Shaping a minibinder for a Rhizobiaceae substrate-binding protein

The surface covered by this binder was a largely hydrophobic stretch of helices and loops, edged with charged side chains. It belonged to the target, a transporter substrate-binding domain-containing protein from Rhizobiaceae.

Target sequence: MAGMSITEKREQVIAFSEPYALTSNYFVVGKSLDLPFMESNEKIDLSSGNEGEAIALQALKKNLEGRVIGVQGSTNAEAFVREYFGSSVEVRIYDKQDNLNLDLVSGRIDAGLADYSVWKMFLESKDGAAAALYGPRISGGVFGPGVGIGLKKQDKELAVRFNDAIEATAMDGTLKEISLKWFGADLVSR

Starting binder, 65 residues: PEDFTPEEFFVAEILVRLAEKVRGVSEESLEDLVERDEISALFTRYSGSITRERFLEFLRWRRRQ

In silico complex, binder last:
Amino acid sequence: MAGMSITEKREQVIAFSEPYALTSNYFVVGKSLDLPFMESNEKIDLSSGNEGEAIALQALKKNLEGRVIGVQGSTNAEAFVREYFGSSVEVRIYDKQDNLNLDLVSGRIDAGLADYSVWKMFLESKDGAAAALYGPRISGGVFGPGVGIGLKKQDKELAVRFNDAIEATAMDGTLKEISLKWFGADLVSR
Amino acid sequence: PEDFTPEEFFVAEILVRLAEKVRGVSEESLEDLVERDEISALFTRYSGSITRERFLEFLRWRRRQ
């Protein structure tokens, strides 16, 4: 049942269903930062190999070149920035998201990268009024295949039944409906 | 429930709506499976975003609505 991110380490001890949602990551920037416009309703799946998505990722990298990017340490967000931006940006490591958010609001860093669920409450807060999503939703690759239901490893038949239910609810729009209801954003569609 | 985060509501509602589509599982059967720890990996501190107790609270609240 739990909304667990599927990871290779977690798969060693529990079984996962197919993902019902994506680990949906966004950059957030200070509104005063002078950056080229990028649509935040576009999507990048790092695992897709789609040429249009590769172009969008390259544009994002170019637009953020030379900037200071905050991430929580030892997260997939840190791994992504280091792998895909490398030395083109300065990476600043935080233990706590709240400290990252404070530095973002104050302008001590230019951008942050985190999962949408982390950003939602901040962006709705008074302090978050000074910040905005920047660029596309990013999923796949180092962020993994998504969020699935963890089950006892011996419960393969139950996992198959949940996979069927996930496919059905994805096809009929139920998952999207629930995502929009609680997040105001589509965290489930590919 | 009044103190649930949007993420907790999202995960809880997803599971309920999925269970409605799983053959042989209903909301009542889901509560039993959770109470009997048949989906135990879902609710350990290792597994995630909603605890077993929080999810059972959600189910009871939903039934009263």

All structures and outcomes here were computed, with each effect judged from a predicted interface and none measured.

The binder's first helix made most of the starting contacts. Its Phe10 sat among target Tyr20, Ile178, Trp182 and Phe183, and its Leu18 against target Ile149, Phe162 and Ile166. A binder loop lay alongside, near target Lys152. Each variant was made from the best design so far and compared with it.

1. The variant with Pro6 to Trp, Glu13 to Leu and Tyr46 to Val probably bound far less strongly. It could not be placed reliably on the target. Glu13 had formed a salt bridge with target Lys181 and a hydrogen bond to target Trp182. Leucine can make neither, a plausible cost, though the other mutations may have contributed.

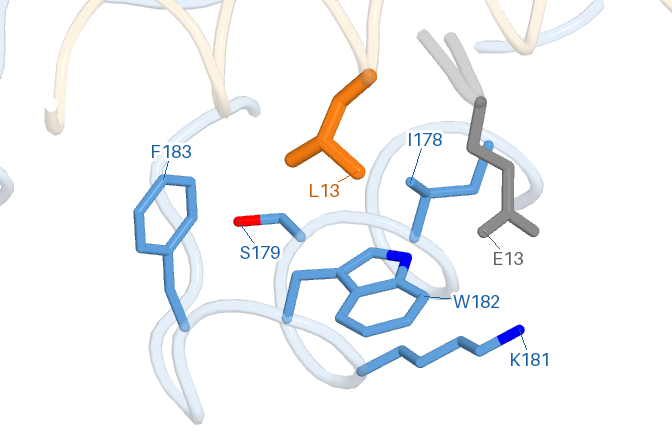
Glu13 to Leu, laid onto the earlier pose near target Lys181 and Trp182, with the old side chain gray, the new one orange and target residues blue. These views use one predicted model apiece and draw its polar contacts as dashes; the description keeps to bonds found in a majority of the models.

2. With Glu38 to Arg, Leu42 to Arg and Phe43 to Ile in place, the target was predicted to be engaged about as well as before. The binder shifted, and position 42 lost its packing on target Ile149. Arg38 formed a salt bridge with target Asp155 and Ile43 met target Val147, so gains and losses in this loop may have cancelled.

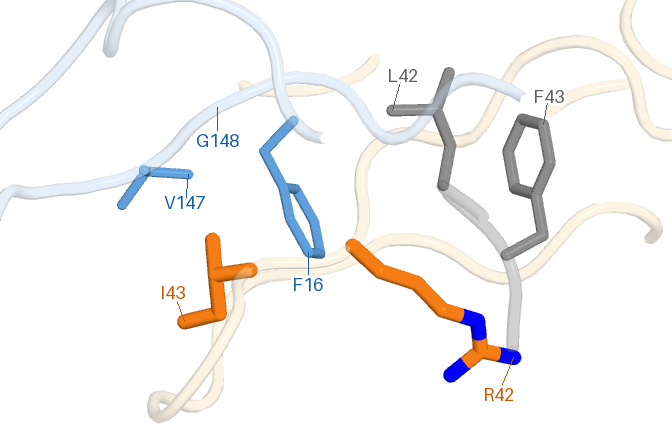
Leu42 to Arg and Phe43 to Ile near target Phe16 and Val147, with the old binder laid onto the new pose.

3. With Phe9 to Val, Val22 to Leu and Ile39 to Glu introduced, predicted affinity fell steeply. Val9 and Leu22 kept their predecessors' partners, but Glu39 gave up a hydrophobic contact with target Leu151. The binder also moved, breaking Glu13's salt bridge and parting Leu18 from target Thr169. These losses may have outweighed the loop's new contacts.

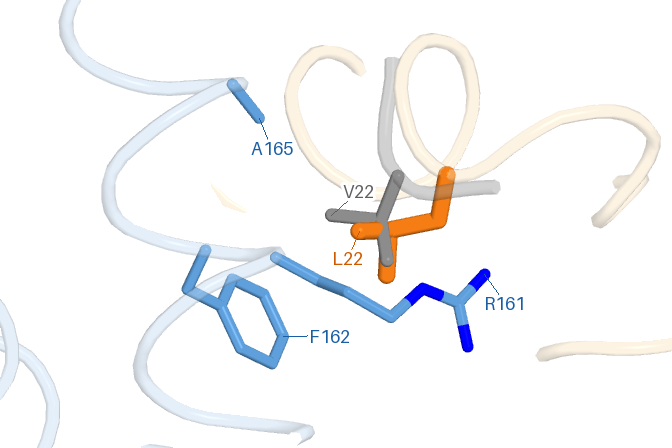
Val22 to Leu beside target Arg161, Phe162 and Ala165.

4. In terms of predicted binding, Phe9 to Tyr, Leu42 to Ser and Tyr46 to His together were neither a gain nor a loss. In a shifted pose, Tyr9 still lay against target Trp182, while Ser42 and His46 only grazed the surface. Leu42's contact with target Ile149 again looked dispensable.

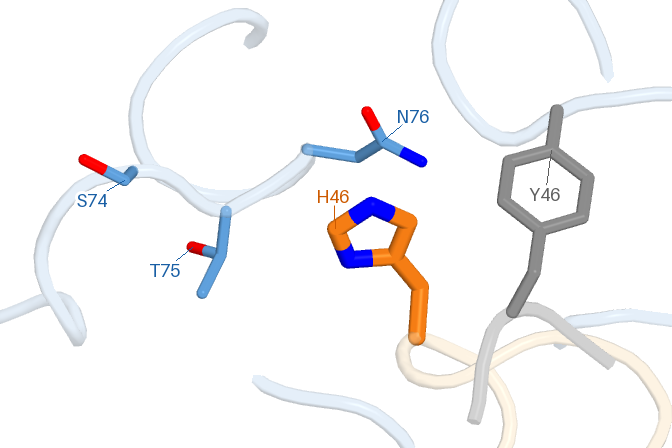
Tyr46 to His near target Ser74 and Asn76, with the old binder laid onto the new pose.

5. The variant with Arg17 to Phe, Glu38 to Lys and Tyr46 to Glu was expected to bind much less strongly. Phe17 kept arginine's contacts with target Thr174 and Ile178, Lys38 paired with target Asp155, and Glu46 brushed target Ser5. Binder Phe10 lost touch with target Tyr20, but the contacts did not explain so large a drop.

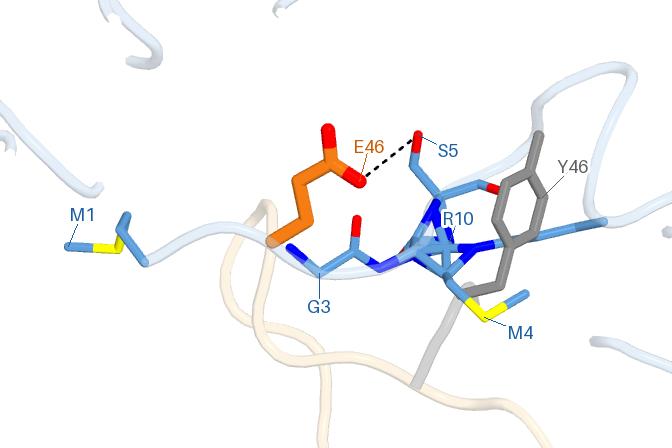
Tyr46 to Glu near target Met4, Ser5 and Arg10, with the old binder laid onto the new pose.

6. With Glu13 to Ile, Ile14 to Asp and Leu42 to Ile in place, modelled engagement of the target was far worse. No dependable pose emerged. Binder Ile14 had nestled against target Tyr20, Leu175 and Ile178, where an aspartate would probably be costly to bury. Glu13's polar bonds were also forfeited.

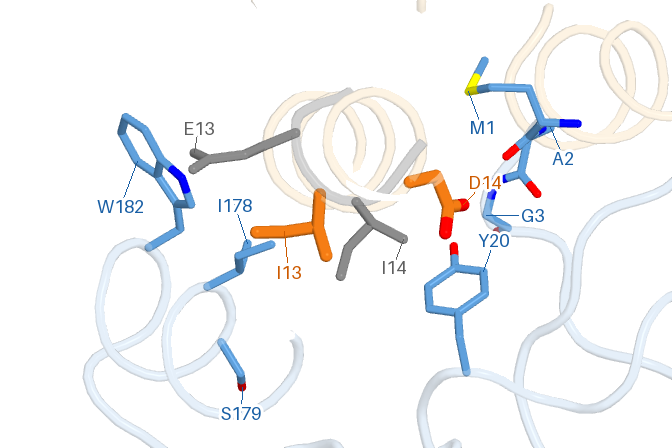
Glu13 to Ile and Ile14 to Asp, laid onto the earlier pose near target Tyr20, Ile178 and Trp182.

7. With Val11 to His, Lys21 to Arg and Ser47 to Pro introduced, predicted affinity rose, and this became the best design so far. Val11 had touched target Ala2 and Gly3. In the shifted pose, His11 packed on target Tyr20 and Val147 and hydrogen-bonded to the tyrosine, which Phe10 no longer touched. Arg21 preserved the salt bridge to target Asp172, and Pro47 made no lasting contact. His11 offered the likeliest explanation, but was not tested alone.

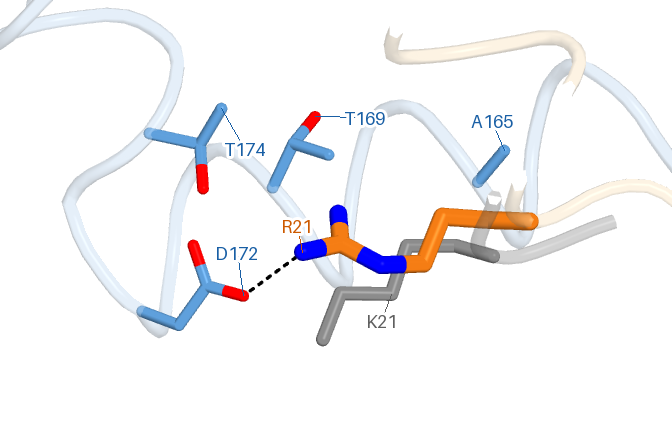
Lys21 to Arg beside target Ala165, Thr169 and Asp172.

8. For predicted binding, Pro6 to Gly, Arg23 to Lys and Leu42 to Ile amounted to a draw. Gly6 lost most of proline's contact with target Trp182, while Ile42 settled against target Ile14 and Phe16. Lys23 kept the hydrogen bond to target Arg161, as might be expected of a bond made through the backbone.

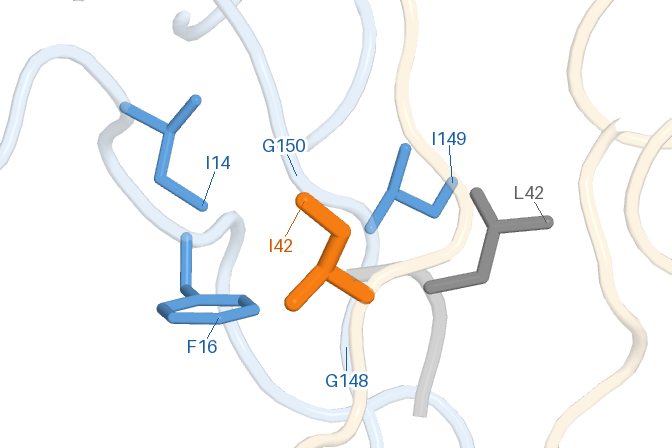
Leu42 to Ile near target Ile14, Phe16 and Ile149.

9. The variant with Glu7 to Gln, Arg36 to Lys and Glu38 to Ser probably bound about as strongly. Gln7 added a hydrogen bond to the backbone of target Ser117, and Lys36 made a backbone hydrogen bond with target Lys152. Ser38 removed a negative charge near target Asp155, and binder Arg17 paired with target Glu177. These favorable-looking polar changes brought no net benefit, perhaps because water competes for such partners.

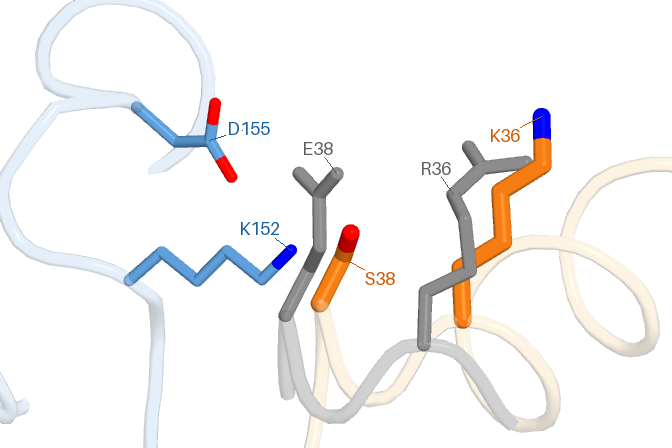
Glu38 to Ser and Arg36 to Lys near target Lys152 and Asp155.

10. With Phe9 to Trp, Phe10 to Trp and Glu13 to Tyr in place, the target was predicted to be engaged less well. Trp9 stayed on target Trp182, while Trp10 traded target Ser179 and Val188 for Leu187. Tyr13 touched target Trp182 but lost glutamate's hydrogen bond and salt bridge. Larger rings apparently did not make up for those bonds.

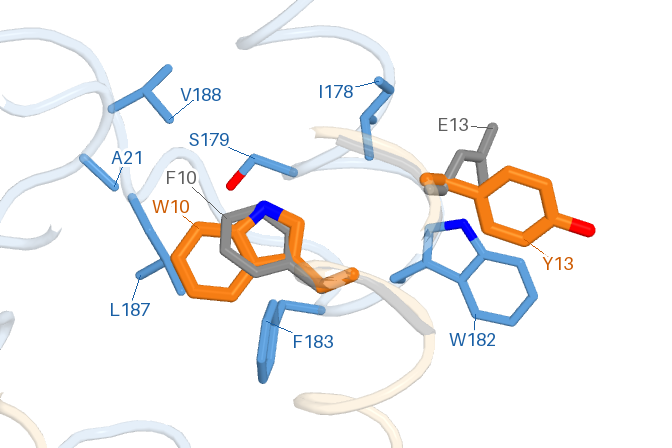
Phe10 to Trp and Glu13 to Tyr near target Ile178, Trp182, Phe183 and Leu187.

11. With Glu13 to Arg, Leu18 to Phe and Phe43 to Gly introduced, computed affinity fell sharply. Arg13 reversed the charge that had paired with target Lys181 and made little contact, and Gly43 lost the packing on target Val147. Phe18 reached more target residues than leucine had, adding Tyr20, Ile149 and Leu175, but more neighbors can also mean crowding.

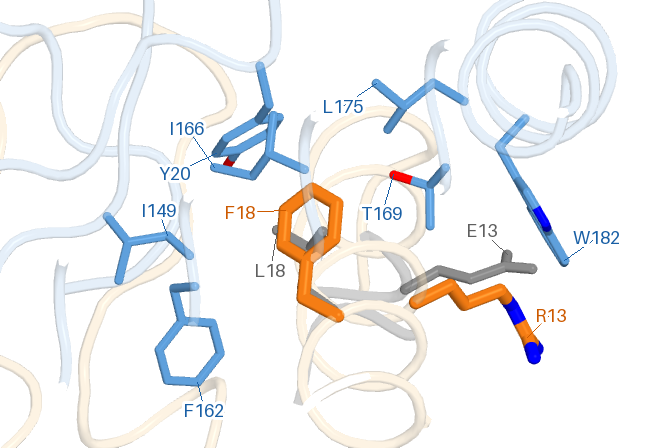
Leu18 to Phe and Glu13 to Arg near target Tyr20, Phe162, Leu175 and Trp182.

12. In terms of predicted binding, Phe9 to Leu, His11 to Asp and Pro47 to Leu were a step backward. Leu9 still met target Trp182, and Leu47 had no steady partner. Asp11 kept the hydrogen bond to target Tyr20 but lost the packing on it and on target Val147. Although Phe10 regained the tyrosine, the result suggested that histidine's ring mattered beyond its hydrogen bond.

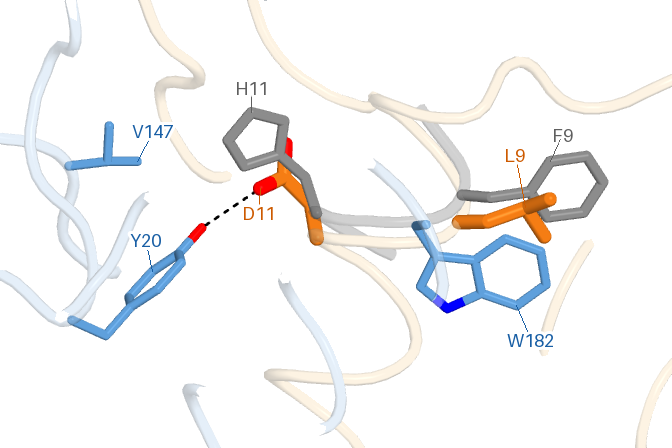
His11 to Asp and Phe9 to Leu near target Tyr20, Val147 and Trp182.

13. The variant with Phe9 to His, Leu18 to Lys and Arg36 to Met probably bound far less strongly. Its position on the target was too uncertain to read contacts from. Lys18 was the chief suspect, since it put a charge where leucine had rested on hydrophobic target residues such as Phe162 and Ile166.

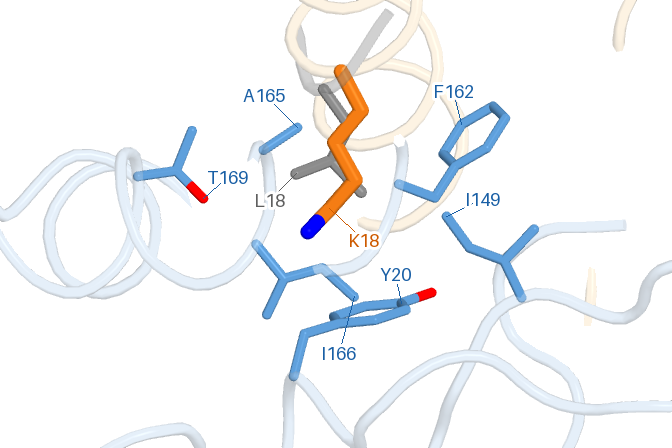
Leu18 to Lys near target Ile149, Phe162 and Ile166.

14. With Phe9 to Asn, Arg36 to Gln and Pro47 to Ala in place, modelled engagement matched that of the best design so far. Asn9 still packed on target Trp182, so an aromatic ring seemed unnecessary there. Gln36 and Ala47 merely skimmed the target.

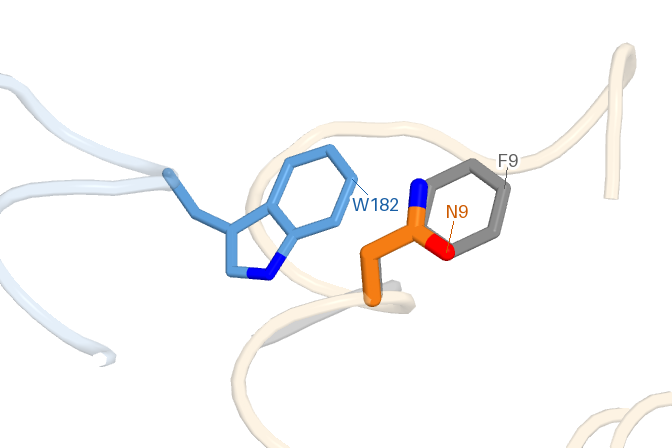
Phe9 to Asn against target Trp182.

15. With Pro6 to Trp, Phe9 to Glu and Leu18 to Phe introduced, predicted affinity dropped a long way. Trp6 reached target Ser117, Lys120 and Phe183, Glu9 stayed on target Trp182, and Phe18 again gained neighbors. But the binder shifted, separating Glu7 from target Phe183 and Phe10 from target Val188, and breaking Ser40's backbone bond to target Gly150. The added bulk may have pushed the helix out of place.

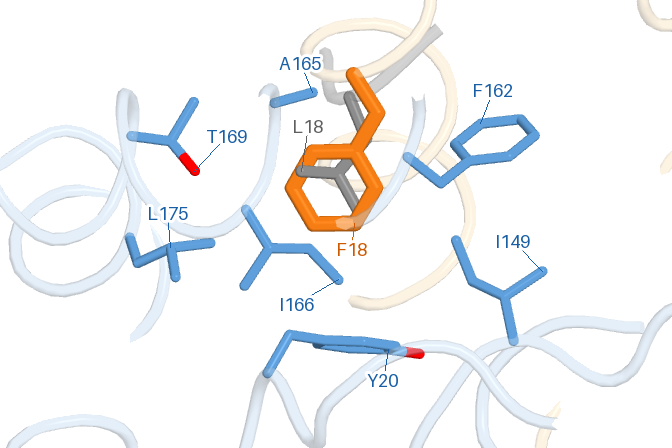
Leu18 to Phe among target Tyr20, Ile149, Phe162 and Leu175.

16. For predicted binding, Phe9 to Tyr, Ile14 to Val and Arg23 to Tyr were an improvement, giving a new best design so far. Tyr9 and the smaller Val14 kept their partners. Arg23 had held a positive charge close to target Arg161, whereas Tyr23 packed on target Leu158. As the pose adjusted, Phe10 regained target Tyr20, and Leu15 moved from target Ile149 to Ala2. Reduced repulsion and a better-seated helix could both have helped, though no mutation was isolated.

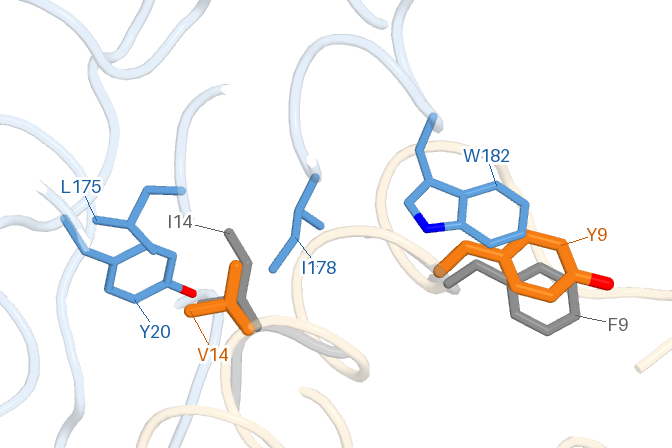
Ile14 to Val and Phe9 to Tyr near target Tyr20, Leu175, Ile178 and Trp182.

17. The variant with Glu8 to Gln, Ala41 to Ser and Arg45 to Tyr was expected to bind about as strongly. Positions 8 and 45 stayed clear of the target. Ser41 added hydrogen bonds to target Asp155 and the backbone of target Lys152, perhaps offset by the loss of binder Ile50's backbone bond to target Ala2.

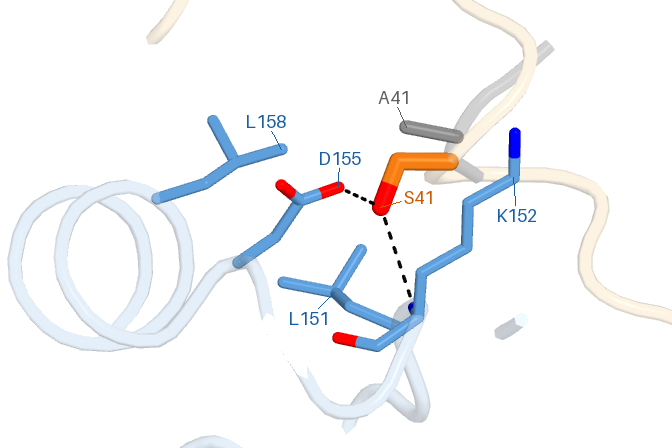
Ala41 to Ser beside target Lys152 and Asp155.

The best design overall was variant 16, which carried Phe9 to Tyr, Val11 to His, Ile14 to Val, Lys21 to Arg, Arg23 to Tyr and Ser47 to Pro. It was predicted to bind far better than the start, with a confidently modelled interface.

Final binder: PEDFTPEEYFHAEVLVRLAERVYGVSEESLEDLVERDEISALFTRYPGSITRERFLEFLRWRRRQ

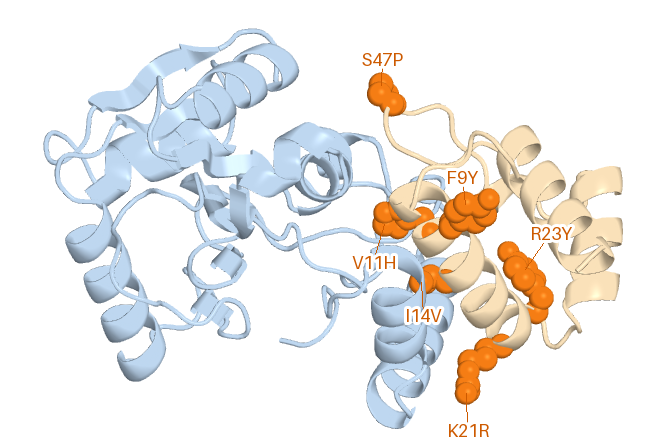
The whole final complex, with the target pale blue, the binder pale orange and side chains that differ from the start as orange spheres.

For this target, the predictions favored a helix with a closely fitted hydrophobic face. That meant binder Phe10 against target Trp182 and Phe183, valine or isoleucine at 14 against target Leu175 and Ile178, and Leu18 against target Phe162 and Ile166. Around this core, they favored His11 packing on and bonding to target Tyr20, Glu13 pairing with target Lys181 and Trp182, a positive residue at 21 for target Asp172, and Tyr23 on target Leu158. Binder positions 9, 38, 42 and 47 accepted varied side chains, and extra polar bonds from the loop brought no clear gain.

Because mutations always came in threes, each preference remained an inference. Still, the predictions argued against replacing Glu13, putting a charge at 14 or 18, or enlarging Leu18 to phenylalanine, since every variant that did so fared worse.